The target is an adhesin-like protein from Methanobrevibacter.

Target sequence: MPDISDSIVSGDSDYNEAVDLLNDKNYDESKNKAISASNNFNKSISQLSGIKDNFTSNTNDVYKSYVNTLLEELKLKMNATGDLLEAIDYYKNYQNSTGNSYASEANEFMNDALEFQNVRNGLVKDNPDLFK

Starting minibinder sequence: SAEERRKRRLEAVRRAAEAGEISPEVQAILEEGATILEIVEEAEDGGDVEVLYSFRLQQYLAEETGKERLTREEALAAIRRVLERVAS

Here is the predicted structure of the unmutated complex.
């Protein structure tokens, strides 16, 4: 699944850049990167949902768990990106209290996503022959 | 001042990277950390401030502390600790 991995990596990179730009108060550039992150995460979600729709009784249960865990991770990253976009707009308009609320929620969604990523990495670690 | 502390932190991070002591990826993470600390330190006199953490910074701090999840206070303390270690 190289295309799915590429879009996840690109989405994470775009999110990281958007955060750096926002913290430097480069709101328009931050927004552009956050939109790109959203597009990349959405592409990955769409592709993984297609894989999930094709599961059968012959599909390995660990692989099903991996795909389902990754989907949850990405949905949480999408939620964080949506909150980041809101925060950018409110900070740009000097509505700092509202911007702070969205920033806090975005951080929480990314913390939730990291927990799912850790579960996913555990599946790979515990099943090395399946993920070679 | 907060700005002067950020400049000293950035200089230390860049020096460590030039010496090969940290990777370019870690350099970028710690430069983000220095910016976050400047924002927080400028607001300490009564400002209500929230900062956004990149996903890579959250991953880095989880690994550094051995914790699956950090509170805001724990994250800021970890950032300060790592930057002080790099400067020493």

All structures and binding effects described here are computed, not measured.

## Round 1

What does R56->Q, in the binder's third helix, do to binding?

It is predicted to diminish binding. Arginine forms a salt bridge with target D20 and lies against target N16, to which its backbone hydrogen-bonds. The shorter, neutral glutamine only grazes N16, and the lost charge pair probably accounts for part of the cost.

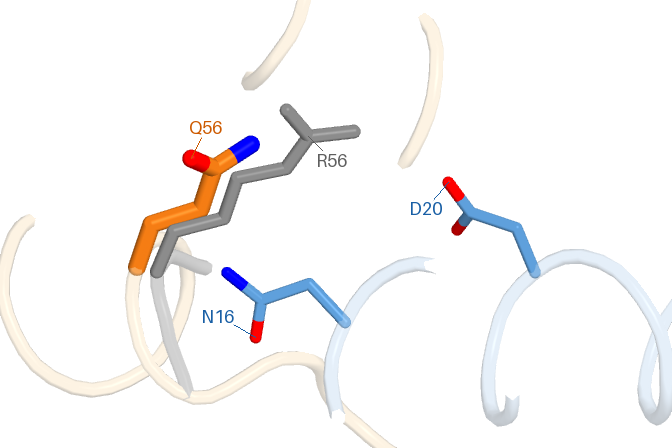
R56->Q beside N16 and D20, with the old side chain gray, the new one orange and target residues blue. Dashes in these pictures mark polar contacts in a single prediction; some don't hold up in repeat predictions, and the text doesn't count them.

## Round 2

How does the binder fare with V51->W, in the loop between its second and third helices?

Predicted affinity is lower. Both residues hydrogen-bond to target N107 through the backbone, so the large ring adds no contact. Farther off, binder R69 loses its hydrogen bond to the backbone of target E108, though this may not be the cause.

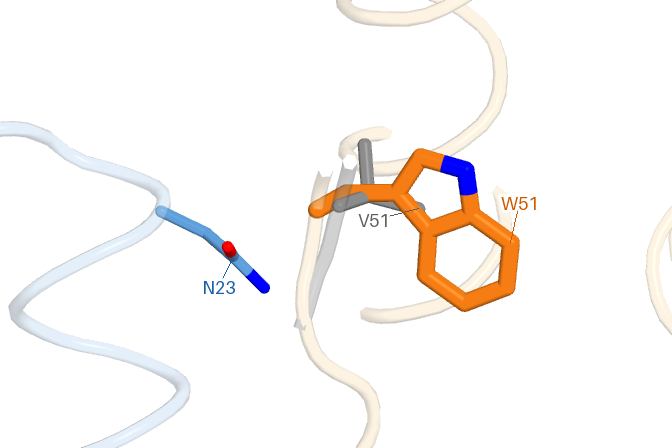
V51->W, with target N23.

## Round 3

What happens when E32->D + I39->V shortens two side chains on the binder's second helix?

The design is predicted to bind far more weakly. Originally, E32 sits near the like-charged target D20, and I39 rests against target N23. The variant has no reliably modelled position on the target, so its contacts cannot be read, and neither mutation can be singled out.

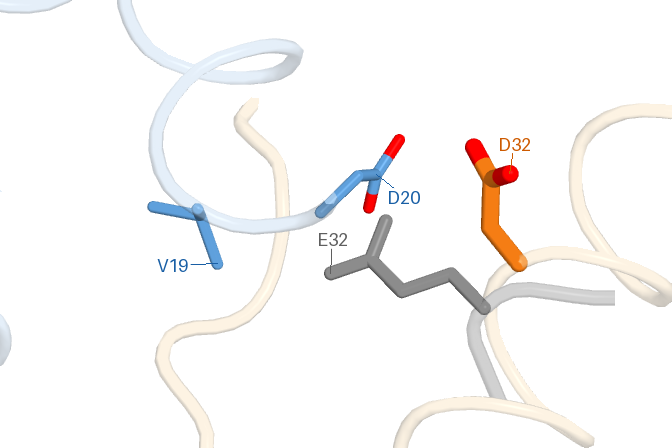
E32->D, with target V19 and D20.

## Round 4

What follows from S54->E, just before the binder's third helix?

This mutation is predicted to diminish binding. Glutamate keeps serine's contacts with target N16 and V19 but brings a negative charge up against target D20. Binder R56 loses its hold on both N16 and D20, which probably outweighs a new hydrogen bond from binder E32 to target N23.

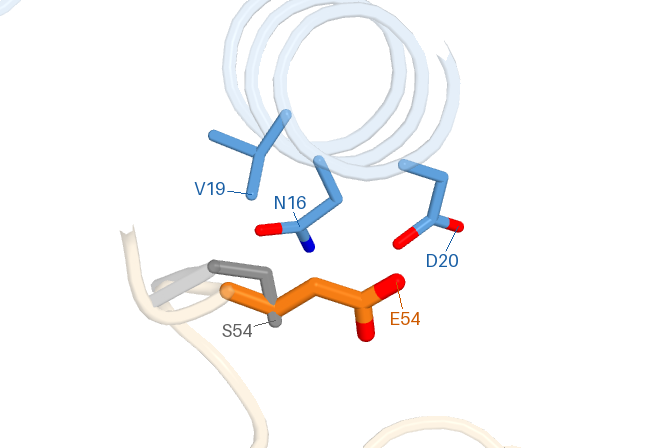
S54->E, with target N16, V19 and D20.

## Round 5

How does R56->K, which keeps the binder's positive charge, compare with the current lead?

Predicted affinity is much lower. No trustworthy pose emerges to show what becomes of arginine's contacts with target N16 and D20. Since glutamine also falls short, the position seems to need arginine's reach and broad guanidinium group, beyond charge alone.

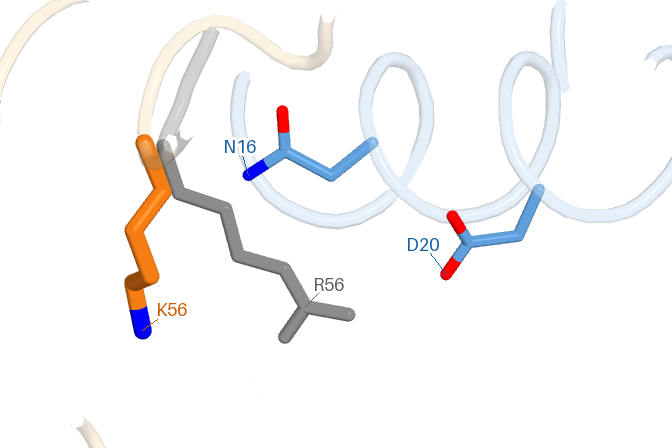
R56->K, with target N16 and D20.

## Round 6

What is the effect of E50->I, in the binder loop leading to the third helix?

It is predicted to diminish binding sharply. Glutamate lies across target N100, A103 and S104, hydrogen-bonding to N107 and, through its backbone, to N100. The variant cannot be placed with confidence, but a branched hydrocarbon plausibly suits this mostly polar patch poorly.

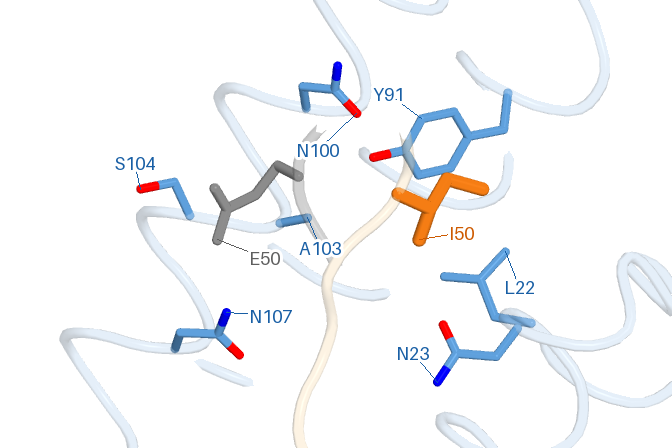
E50->I, with target residues including N100, A103, S104 and N107.

## Round 7

Does F55->P, at the start of the binder's third helix, change predicted affinity?

Yes, the variant is predicted to bind more weakly. Phenylalanine nestles among target K77, M110, L114 and Q117, with a backbone hydrogen bond to N16. Proline touches target Y15, M110 and L114, but lacks both the aromatic reach and a backbone NH, and the N16 bond disappears. Binder Q58 also loses its bond to the backbone of target N111.

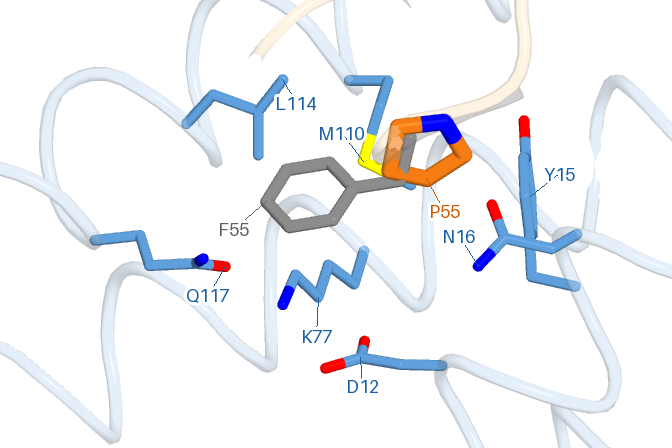
F55->P, with target residues including Y15, N16, M110, L114 and Q117.

## Round 8

What comes of I36->A + Q59->S, on the binder's second and third helices?

Predicted affinity is lower. I36 only brushes target N23, and alanine makes no lasting contact. Q59 leans on target L114 and hydrogen-bonds to Q117, whereas serine hardly reaches either. Binder L70 gains a backbone bond to target N111, while binder R69 loses its bond to the E108 backbone. Position 59 gives up more contact, but the two effects are not separated.

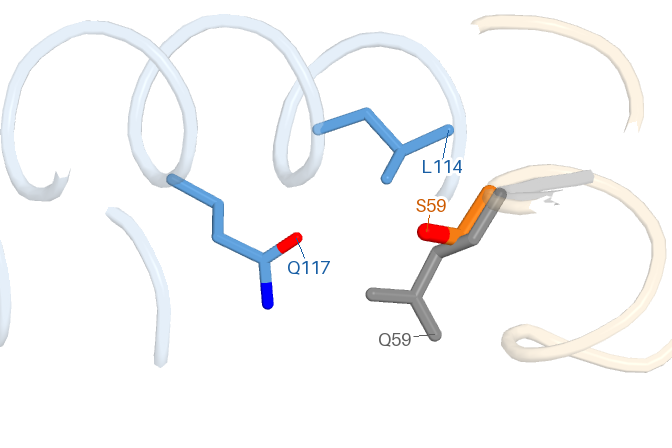
Q59->S, with target L114 and Q117.

## Round 9

How does the binder respond to E50->A in its loop?

It is predicted to bind much more weakly. Alanine still touches target N100, but glutamate's hydrogen bonds and its contacts with target A103 and S104 are gone, as is binder R69's bond to the E108 backbone. Together with the isoleucine result, this suggests a need for a long, polar side chain.

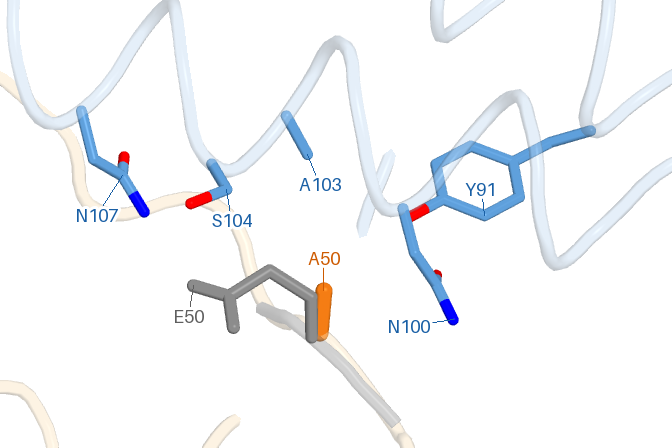
E50->A, with target residues including N100, A103, S104 and N107.

## Round 10

What does E68->T do in the loop after the binder's third helix?

It is predicted to boost binding, and this design becomes the current lead. Glutamate has no stable contact, while threonine settles against target L114 and E115 and hydrogen-bonds to N118. Its methyl and hydroxyl groups seem well matched to this mixed surface, and removing an acid near E115 may help. The gain comes even though binder R69 loses its bond to the E108 backbone.

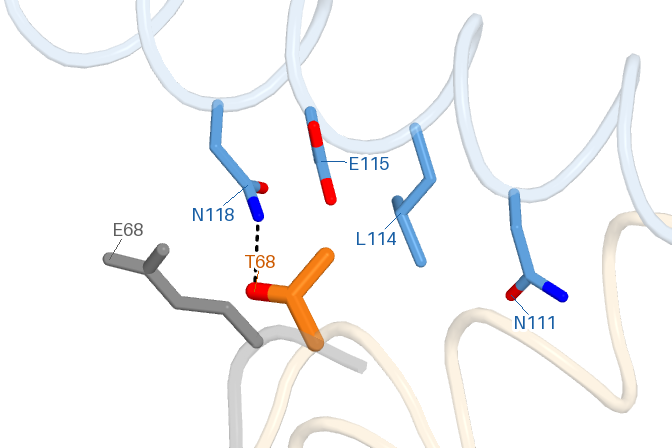
E68->T, with target N111, L114, E115 and N118.

## Round 11

With T68 in place, what is the effect of A43->S on the binder's second helix?

Predicted affinity is essentially unchanged. Neither residue makes lasting contact with the target, so the added hydroxyl has no partner there. The current lead keeps alanine.

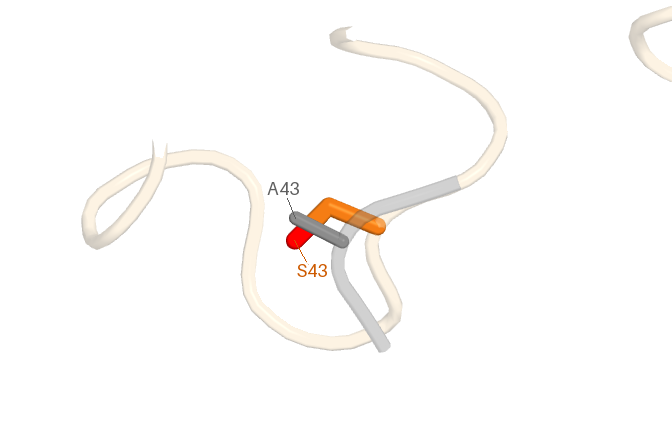
A43->S, with no target residue close enough to draw.

## Round 12

How does E50->A + Q59->D, in the binder's loop and third helix, compare with the current lead?

The pair is predicted to diminish binding greatly. A50 holds on to target N100 but gives up A103, S104 and the hydrogen bond to N107. D59 touches target L114 without glutamine's bond to Q117, and binder Q58 slips off target M110. E50->A alone was very costly in round 9, so it may explain most of this drop.

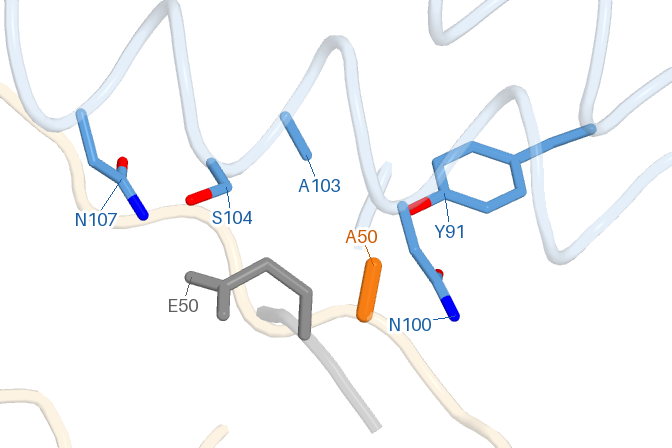
E50->A, with target residues including N100, S104 and N107.

## Round 13

What happens when S54->P stiffens the binder's loop?

The variant is predicted to bind more weakly. Proline touches target N16 and V19, just as serine does. Binder Q58 leaves target M110 and trades its bond to the N111 backbone for one to that residue's side chain, while binder E32 presses against the like-charged target D20. These shifts may contribute, but give no clear explanation.

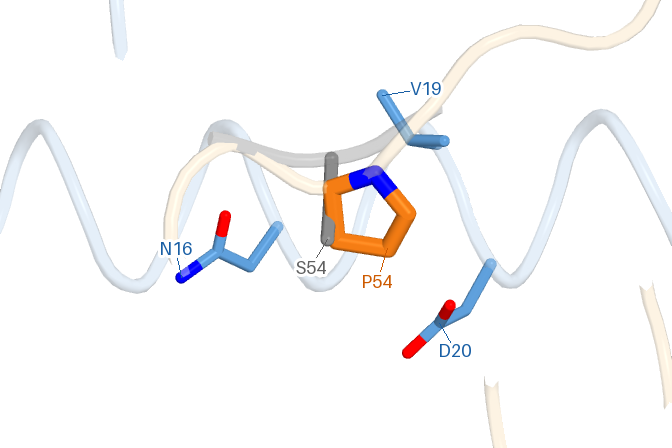
S54->P, with target N16, V19 and D20.

## Round 14

How does E32->S, on the binder's second helix, affect predicted affinity?

Predicted affinity is much higher, and S32 joins T68 in the current lead. Glutamate places a negative charge near target D20, whereas serine hydrogen-bonds to it. Replacing repulsion with a favorable polar contact probably explains the gain. The aspartate in round 3 kept that charge.

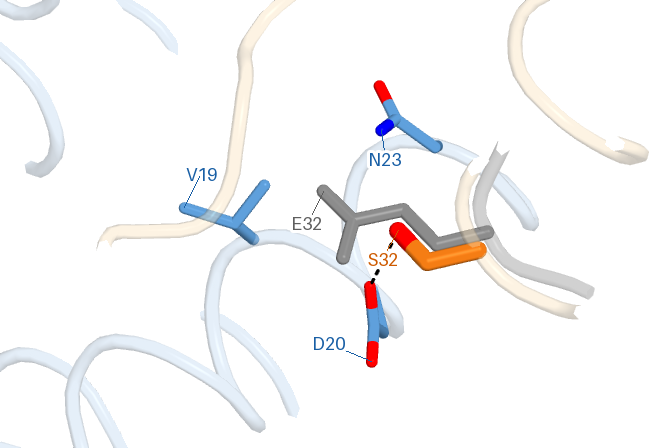
E32->S, with target V19, D20 and N23.

## Round 15

What results from S54->N + F55->L, where the binder's loop meets its third helix?

The design is predicted to bind far more weakly. N54 keeps target N16 and V19 and adds a hydrogen bond to D20, but binder R56 loses both N16 and D20, as in round 4. L55 retains M110, L114 and the backbone bond to N16, yet shifts from K77 and Q117 toward target D12 and Y15. Binder Q58 picks up L114. Either mutation could be responsible.

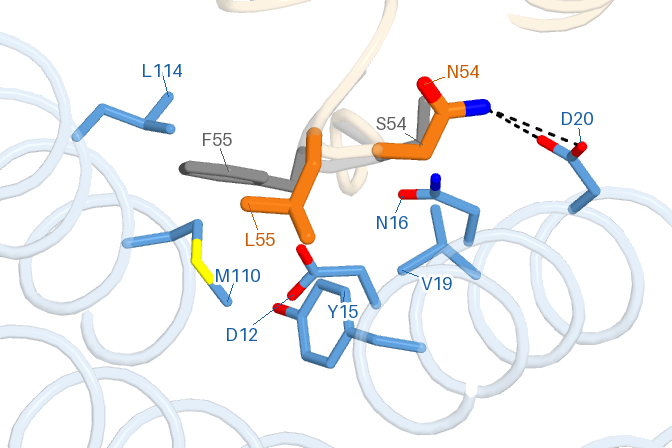
S54->N + F55->L, with target residues including Y15, N16, D20, M110 and L114.

## Round 16

What does V51->L, one extra carbon in the binder's loop, do?

It is predicted to diminish binding markedly. The backbone bond to target N107 persists, but binder Q58 loses target M110 and its bond to the N111 backbone. The contacts do not explain so large a drop. Since tryptophan also fares worse, valine's β-branched shape may help set the loop's conformation.

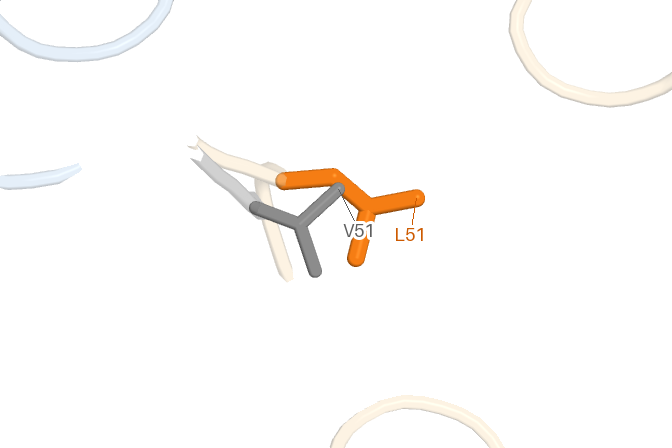
V51->L, with no target residue close enough to draw.

## Round 17

How does the binder fare with R6->H + R69->P, in its first helix and the loop after its third?

Predicted affinity is lower. R6 forms a salt bridge with target D24, whereas histidine makes no stable contact. R69 pairs with target E108, D112 and E115, and proline keeps only its contact with N111. Binder Q59 gains target L114 as binder T68 loses it. The missing charge pairs are the likely cause, though each arginine's share is unknown.

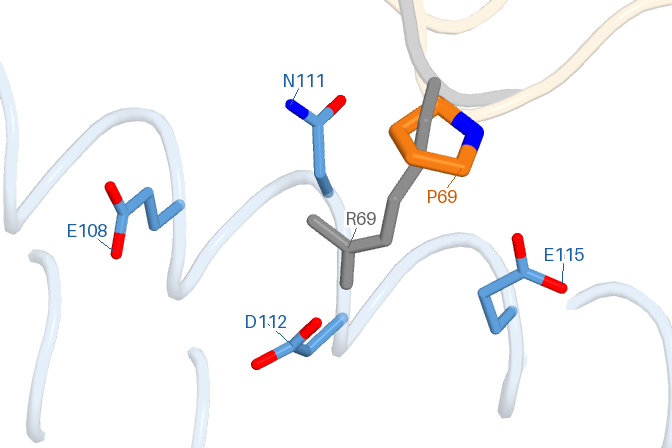
R69->P, with target E108, N111, D112 and E115.

## Round 18

What is the effect of S54->P + F55->Y, at the entrance to the binder's third helix?

The pair is predicted to boost binding and becomes the current lead. P54 keeps target N16 and V19. Y55 preserves phenylalanine's contacts and adds a hydrogen bond to target Q117, while binder Q58 loses target M110 and the N111 backbone bond. Proline alone was unfavorable in round 13, which points toward tyrosine, but that design still had E32, and tyrosine is never tested alone.

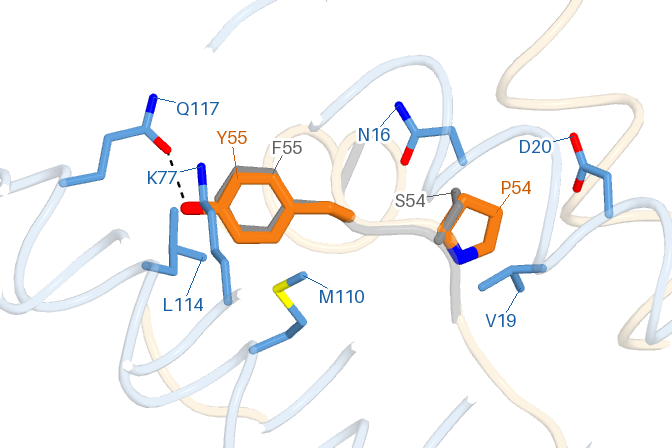
S54->P + F55->Y, with target residues including N16, V19, M110, L114 and Q117.

## What the target wants

The best design overall carries E32->S + S54->P + F55->Y + E68->T. It has a confidently modelled interface and is predicted to bind far more tightly than the starting design.

Final sequence: SAEERRKRRLEAVRRAAEAGEISPEVQAILESGATILEIVEEAEDGGDVEVLYPYRLQQYLAEETGKTRLTREEALAAIRRVLERVAS

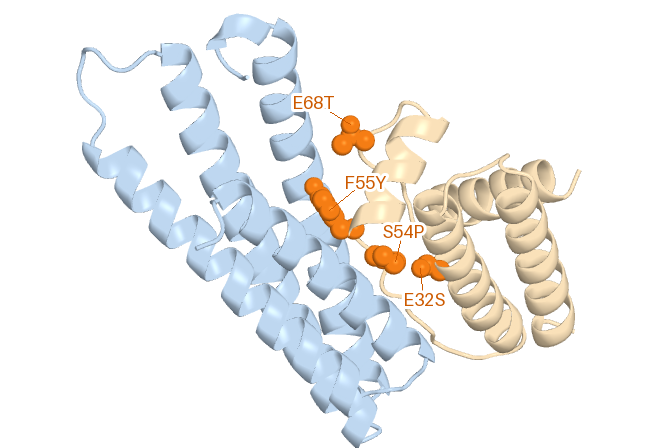
The final complex, with the target pale blue, the binder pale orange and the mutated side chains as orange spheres.

The predictions favor a binder whose residues 48 to 56 run along the target's helices, making backbone hydrogen bonds to target N100, N107, N23 and N16. Within that stretch, they favor glutamate at 50 over nonpolar replacements, valine at 51 over larger residues, and an aromatic ring at 55 against target M110 and L114, with tyrosine also bonding to Q117. Binder L52 covers target V19, L22 and A103, but is never varied.

Around target D20, the predictions favor arginine at binder position 56, a small neutral hydrogen-bond donor at 32, and no acid at 32 or 54. Position 54 seems best kept compact, since variants with glutamate or asparagine there lose R56's contacts. Proline at 54 is supported only alongside Y55 and S32.

Near target L114 and N118, threonine is favored at binder position 68. Keeping binder Q59 for target Q117 and binder R69 for the acidic patch at target E108 and D112 also looks prudent, though that evidence comes only from paired mutations.